A nanobody against an HPt domain-containing protein from Christiangramia

The nanobody covers a mostly helical surface on its target, an HPt domain-containing protein from an unclassified Christiangramia. The patch is built around a leucine, a phenylalanine and a cluster of isoleucines, with lysines, acidic residues and a histidine alongside them. All structures and outcomes here are computed predictions, and none has been tested in the laboratory.

Target sequence: MLKSPNLDYIKQLSGGDKDFERKIITIIKKELPVEIQSYKKNISAREFEKAAENIHKIKHKIGIFQMEEAYKLAIDYEEALREKEDRYKEKFEIYLGQLKSFVESCEI

Starting nanobody: EVQLVESGGGLVQAGGSLRLSCVASGIIDESSLKAWYRQPPGNERDWVATIEGGETSYADSVKGRFTVSRDNAKNTLYLQMNSLEPEDTATYYCWDFSDQIWGQGTLVTVSS

Structure prediction before any mutation:
């Protein structure tokens, strides 16, 4: 089932504790911009192994927000990058924009 | 790649104590938010405690009885459980935020 990014998993992890939810969101707001910037630098320089490491970390954030189709693609993209192929780049970056926008919209 | 393995569970009488350990294999972010959860029989997994750096937080049901701590040299997260009650009976899991990974669990049974 295709779902928009959401906070349902984070709410499940927190058991309803709002401070815990805010802590998770705060960490993601700090980490994601750095990871995106690093990814863009590495992919443009064709540093595919480093880009794969970036995707690995970003994929976990994709999963936290239950972006199921994006998560499946991120697995494939990470593997392709470790094989020095950048297939899936265009589609992945569309999802990355969606993730970035969602995280920016989250209130703390 | 990274695995978390819990240990230290077992059978203990009410009022007793246990210390659980969670050992990470592989490279793990030492500063990452880490947590203990528990799943009572037939119930959902509940948050128990968190640690990030030196800051800790606890669910109301365990405050004052449980203490989470970390030994970075051993890549080990601990949960000291004191004044155990039958309601504490559960499978206990550790969790790491950065790698989004769960351990396999260790069973704690608290008898009356």

Residues are numbered sequentially along each chain, without an antibody numbering scheme. In the starting complex, the binder's CDR1 sets L33 against target F20, K23, I24 and I27. From CDR2, T50 touches target F20, while E52 and E55 form salt bridges with target K23. In CDR3, W95 rests on target L13, F97 on the isoleucine cluster, and Q100 on target H60 and I64. The framework takes part too: Y37 and W102 lie against target L13, Y37 also hydrogen bonds to that residue's backbone, and W47 covers target D17 and F20.

Each round makes a mutation in the best design so far and is judged against that design.

1. F97Q, in CDR3, is predicted to destabilize the complex severely. The phenylalanine lies against target I24, I27, I28 and I64, and with glutamine in its place the nanobody has no reliable placement on the target. A flexible, polar amide is probably a poor substitute for a flat ring here, since isoleucine side chains offer no hydrogen bonds to replace those the amide makes with water. F97 stays.

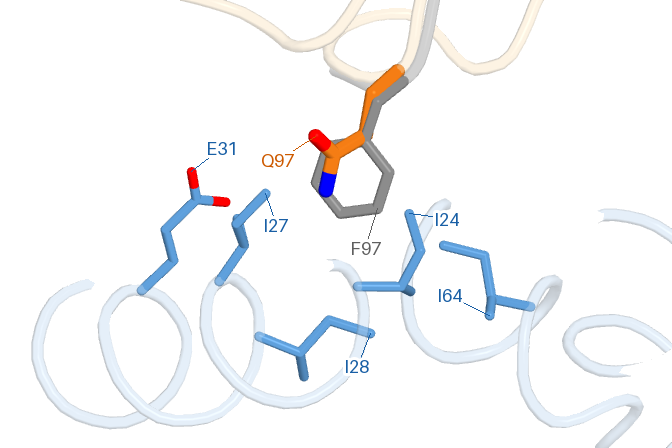
F97Q laid onto the earlier design's pose, with the old side chain in gray, the new one in orange and target I24, I27, I28, E31 and I64 in blue. Dashes in these pictures mark polar contacts in a single prediction; the discussion ignores those that don't recur across predictions.

2. With L33T, in CDR1, the modelled interaction gets much weaker. Leucine spans target F20, K23, I24 and I27, along one face of a helix, whereas the threonine variant cannot be positioned with any certainty. Threonine is shorter, branches close to the backbone and carries a hydroxyl, so it likely covers this largely nonpolar surface less well. Leucine is retained.

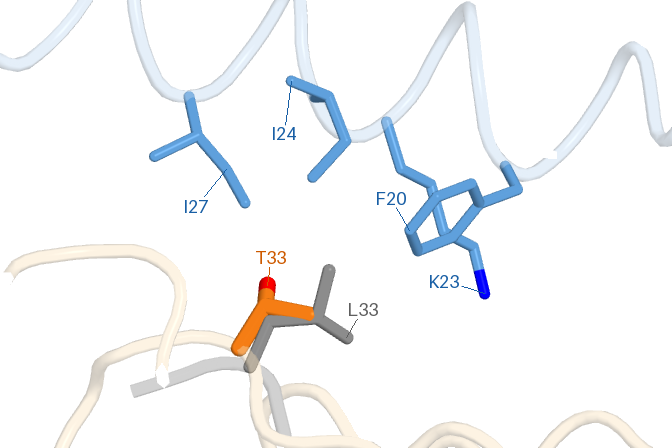
Binder mutation L33T with target F20, K23, I24 and I27.

3. Predicted affinity falls steeply with F97V. The ring's contacts with the target's isoleucines give way to a complex whose arrangement is uncertain. Because valine is itself hydrophobic, nonpolar character alone seems insufficient at this position, and the side chain probably needs more reach and breadth. The starting design remains the best so far.

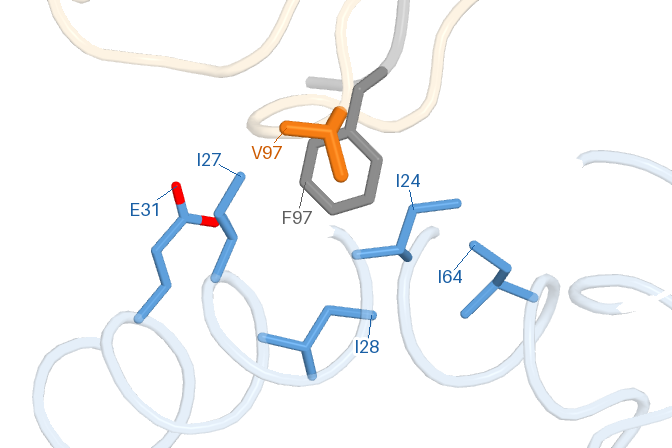
Binder mutation F97V beside target I24, I27, I28, E31 and I64.

4. F97S is predicted to impair binding badly. Serine has almost none of the surface that phenylalanine presents to target I24, I27, I28 and I64, and no convincing bound structure emerges. Being both small and polar, it plausibly combines the drawbacks of valine and glutamine. The mutation is dropped.

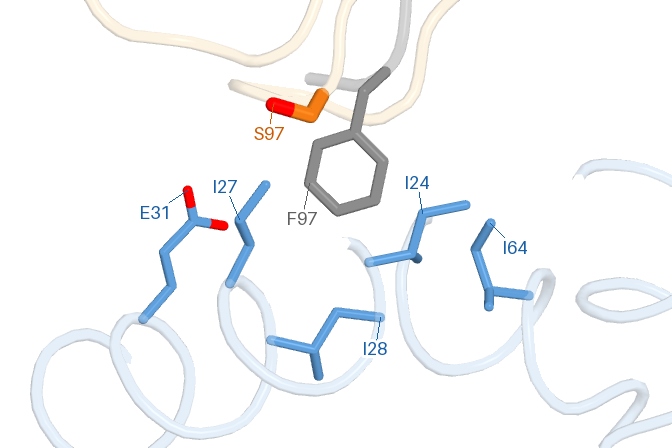
Binder mutation F97S with target I24, I27, I28, E31 and I64.

5. L33F leaves predicted affinity about where it was. Phenylalanine touches target F20, K23, I24 and I27, just as leucine does. The site apparently accommodates a larger hydrocarbon side chain, but the ring finds no new partner, which may be why the added bulk brings no clear benefit. The design keeps L33.

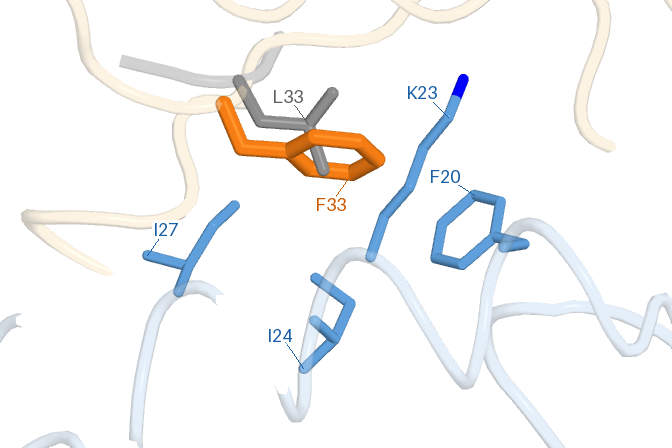
Binder mutation L33F beside target F20, K23, I24 and I27.

6. F97Y is predicted to stabilize the complex. The ring still lies against target I27, I28 and I64. It gives up target I24, but now touches target E31 and forms a hydrogen bond with it. Tyrosine seems well matched to a spot where a hydrophobic patch meets an acidic residue, since it preserves the aromatic surface and adds a donor at its tip for the carboxylate. The Y97 variant becomes the best design so far.

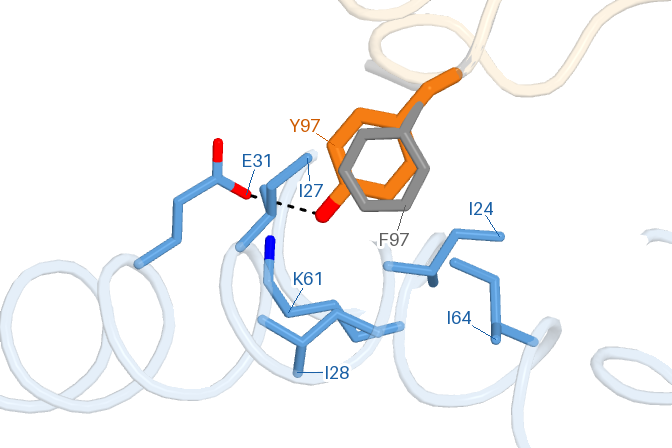
Binder mutation F97Y among target I24, I27, I28, E31, K61 and I64.

7. With D99Y, also in CDR3, the modelled interaction gets weaker. The aspartate only grazes target H60, and the tyrosine does no more despite its size. The contacts do not explain the loss, although an effect on the shape of the loop is possible. D99 is kept.

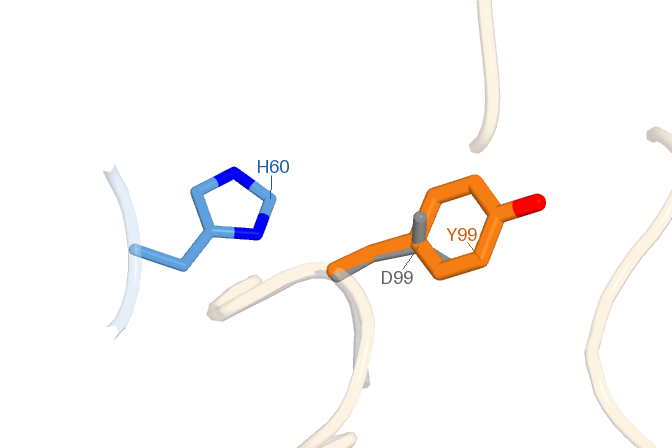
Binder mutation D99Y near target H60.

8. L33E is predicted to destabilize the complex greatly. In the Y97 design, leucine contacts target F20, K23 and I27; with glutamate, the binding geometry is unresolved. An acid could in principle pair with target K23, but binder E52 and E55 already serve that lysine in the starting complex. The likely cost is stripping water from a carboxylate to set it against phenylalanine and isoleucine. Leucine stays.

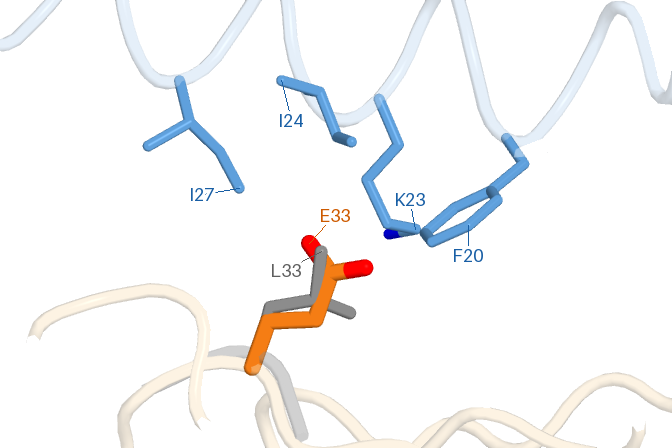
L33E laid onto the earlier design's pose, with target F20, K23, I24 and I27.

9. Y97L brings a large fall in predicted affinity. Tyrosine reaches target I27, I28, E31 and I64, but leucine touches only I27 and cannot make the hydrogen bond to E31. Elsewhere, binder T50 loses its contact with target F20. Taken with the valine result, this suggests that an aliphatic side chain cannot span the cluster as an aromatic ring does. Y97 is retained.

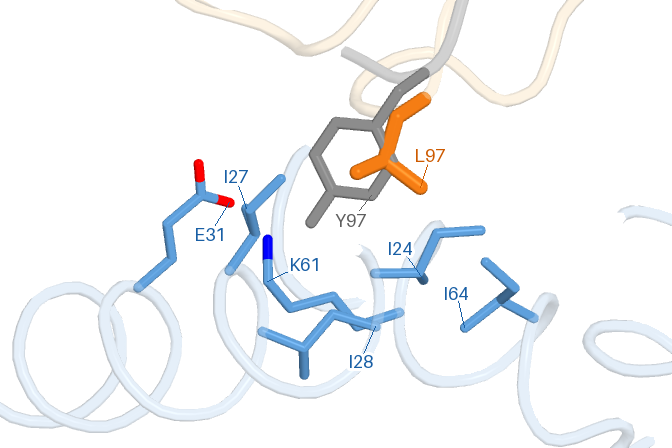
Binder mutation Y97L with target I24, I27, I28, E31, K61 and I64.

10. L33P is predicted to impair binding severely. Where leucine rests on target F20, K23 and I27, the proline variant yields no trustworthy arrangement of the two proteins. Proline is nonpolar, but its side chain loops back onto the backbone, restricting it and removing its amide hydrogen. Lost reach, a distorted CDR1 or both could be responsible. It is not carried forward.

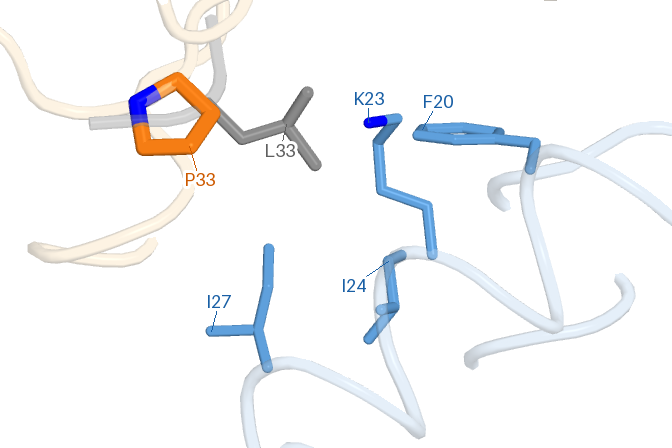
L33P superimposed on the earlier design's pose, beside target F20, K23, I24 and I27.

11. The modelled interaction gets far weaker with L33Y. Leucine's packing against target F20, K23 and I27 is replaced by a poorly defined interface. Since phenylalanine is tolerated in round 5, the hydroxyl is the natural suspect, perhaps because it lacks room or a hydrogen bond partner. The comparison is imperfect, however, as the binder has F97 in that round and Y97 in this one. L33 remains.

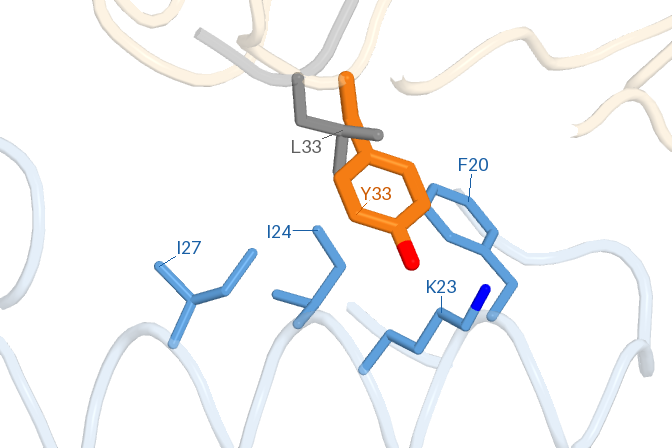
Binder mutation L33Y with target F20, K23, I24 and I27.

12. T50D, in CDR2, is predicted to destabilize the complex markedly. Like threonine, aspartate touches target F20, and it adds a salt bridge to target K23. But the nanobody shifts on the target: binder E52 and E55 lose their salt bridges to that lysine, and binder Y97 comes away from target I64. The new acid appears to compete for a charge that is already paired, at the expense of contacts well beyond its own site. Threonine is kept.

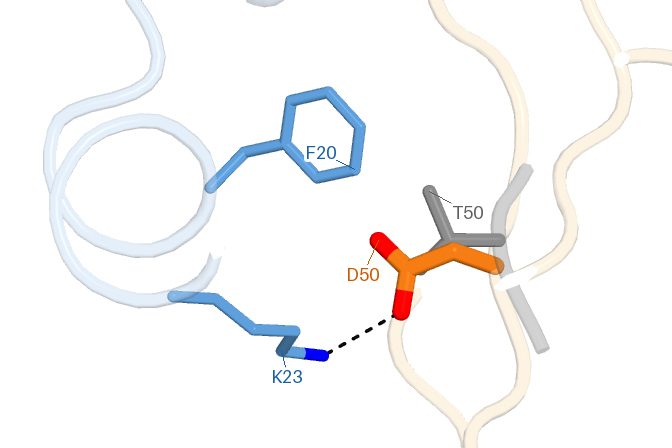
Binder mutation T50D beside target F20 and K23.

13. With Q100L, in CDR3, predicted affinity falls sharply. Glutamine lies against target H60 and I64, while the leucine variant settles into no dependable binding mode. Leucine might seem a good partner for an isoleucine, but the neighbouring histidine is polar, and glutamine's slender chain and amide tip may suit that mixed surface better. The design keeps Q100.

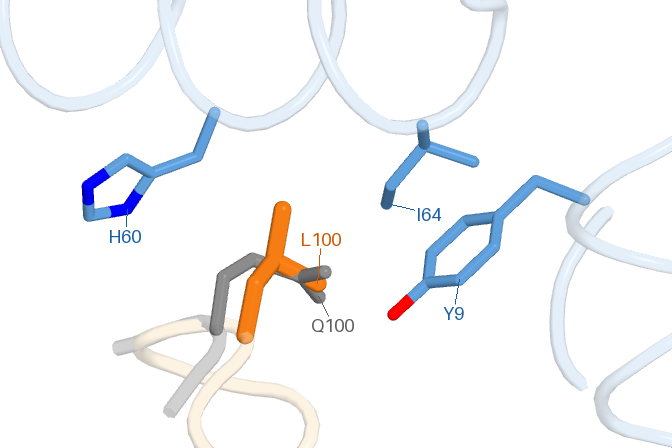
Binder mutation Q100L with target Y9, H60 and I64.

14. S57L, in CDR2, is predicted to improve binding. Serine has no consistent contact with the target, whereas leucine reaches target D19 and F20. That phenylalanine already meets binder L33, W47 and T50, so the leucine probably helps bury it more fully, extending the interface from a position that had little to lose. L57 joins Y97 in the best design so far.

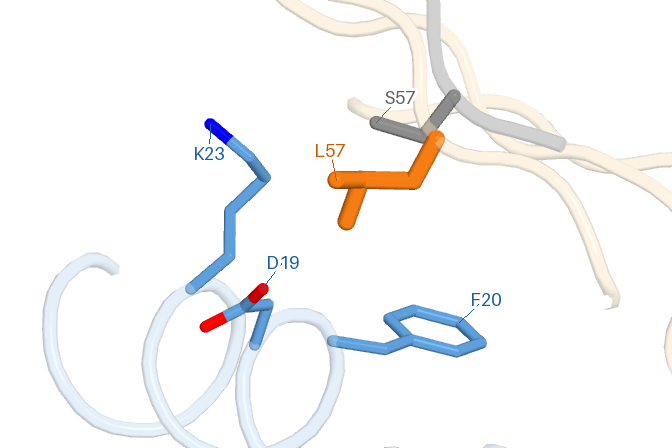
Binder mutation S57L beside target D19, F20 and K23.

15. L57D makes the modelled interaction much weaker. The leucine's packing against target D19 and F20 disappears, and the new carboxylate sits close to that of D19. Repulsion between the like charges probably compounds the loss of nonpolar cover on the phenylalanine. L57 stays.

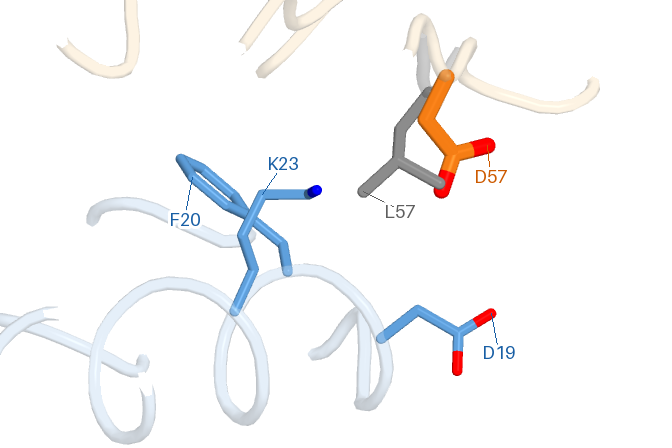
Binder mutation L57D with target D19, F20 and K23.

16. L33E, now made in the design carrying L57, is again predicted to impair binding severely. The original leucine still contacts target F20, K23 and I27, and the glutamate variant again cannot be placed reliably. The extra packing from binder L57 apparently does not make up for a charge on this hydrophobic surface. The mutation is discarded.

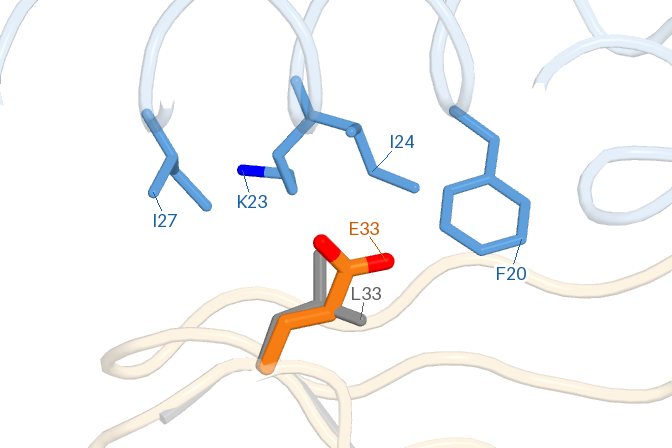
L33E overlaid on the earlier design's pose, with target F20, K23, I24 and I27.

17. Q100I is predicted to destabilize the complex by a wide margin. Isoleucine touches target H60 and I64 as glutamine does, and binder Y97 even gains a hydrogen bond to target K61, so the contacts do not account for the result. As with leucine, a branched, wholly nonpolar side chain may be a poor match beside the histidine. Glutamine is retained.

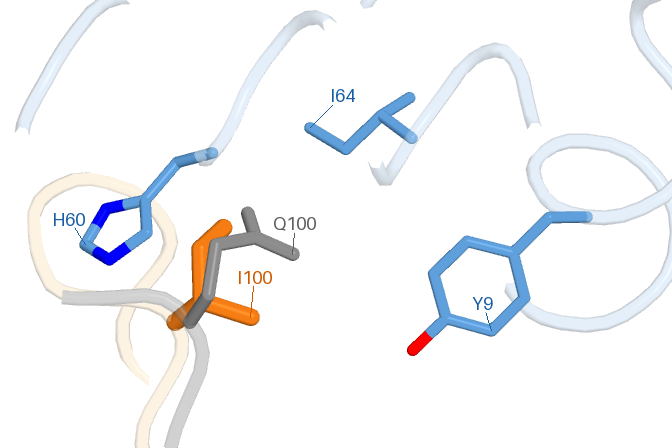
Binder mutation Q100I beside target Y9, H60 and I64.

18. Predicted affinity falls a long way with W95M, at the base of CDR3. In the best design so far, the tryptophan contacts target L13 and I24; with methionine, the nanobody's position on the target is in doubt. Methionine is hydrophobic but thin and flexible, and likely cannot bridge these residues as the broad, rigid indole does. W95 stays.

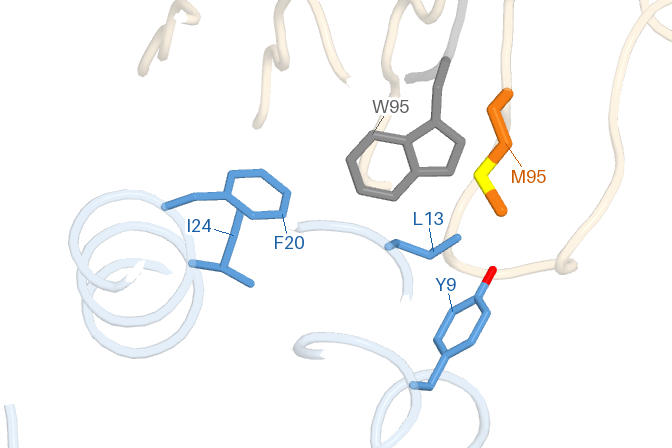
Binder mutation W95M among target Y9, L13, F20 and I24.

19. Q100H weakens the modelled interaction. Histidine keeps glutamine's contacts with target H60 and I64, so no missing partner explains the change. The loss is smaller than with leucine or isoleucine, which would fit a preference for a polar side chain, with the flexible amide fitting better than a rigid ring. Q100 is kept.

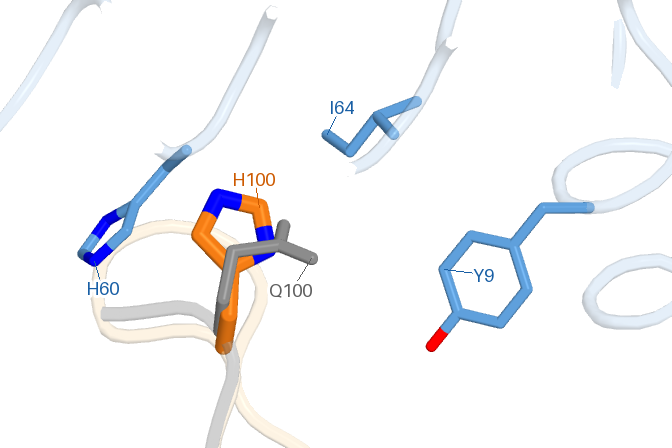
Binder mutation Q100H with target Y9, H60 and I64.

The best design overall is S57L+F97Y, from rounds 6 and 14. It is predicted to bind far more strongly than the starting nanobody, and its interface is modelled with confidence.

Final nanobody: EVQLVESGGGLVQAGGSLRLSCVASGIIDESSLKAWYRQPPGNERDWVATIEGGETLYADSVKGRFTVSRDNAKNTLYLQMNSLEPEDTATYYCWDYSDQIWGQGTLVTVSS

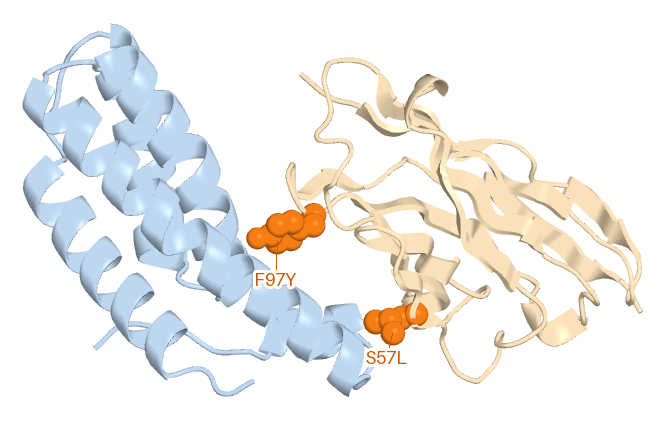
The whole final complex, with the target in pale blue, the binder in pale orange and the side chains changed by S57L+F97Y as orange spheres.

Against this target, the predictions favor a binder that covers the hydrophobic patch with well-fitted side chains and meets the charges around it with suitable partners. At binder position 97 they favor an aromatic ring over target I27, I28 and I64, best of all tyrosine, which also hydrogen bonds to target E31. Position 33 calls for a sizeable hydrocarbon against target F20, K23 and I27: leucine, or phenylalanine in the one setting where it is tried. Leucine at 57 adds cover on target D19 and F20, and tryptophan at 95 bridges target L13 and I24. Near target H60, glutamine is preferred at binder position 100, and aspartate over tyrosine at 99.

The rest of the modelled interface comes from binder Y37 and W102 on target L13, binder W47 and T50 around target F20, the salt bridges from binder E52 and E55 to target K23, and a backbone hydrogen bond between binder S98 and target H60. Of these binder residues only T50 is mutated, so the importance of the others is inferred from structure alone.

The predictions disfavor new acids at binder positions 33, 50 and 57, where they would respectively face nonpolar surface, compete for an already paired lysine, or approach target D19. They also disfavor giving up the rings at 95 and 97, putting threonine, proline or tyrosine at 33, and placing branched hydrocarbons at 100. A new salt bridge or hydrogen bond does not by itself raise predicted affinity here: the favored mutations add a contact while leaving the existing hydrophobic packing largely intact.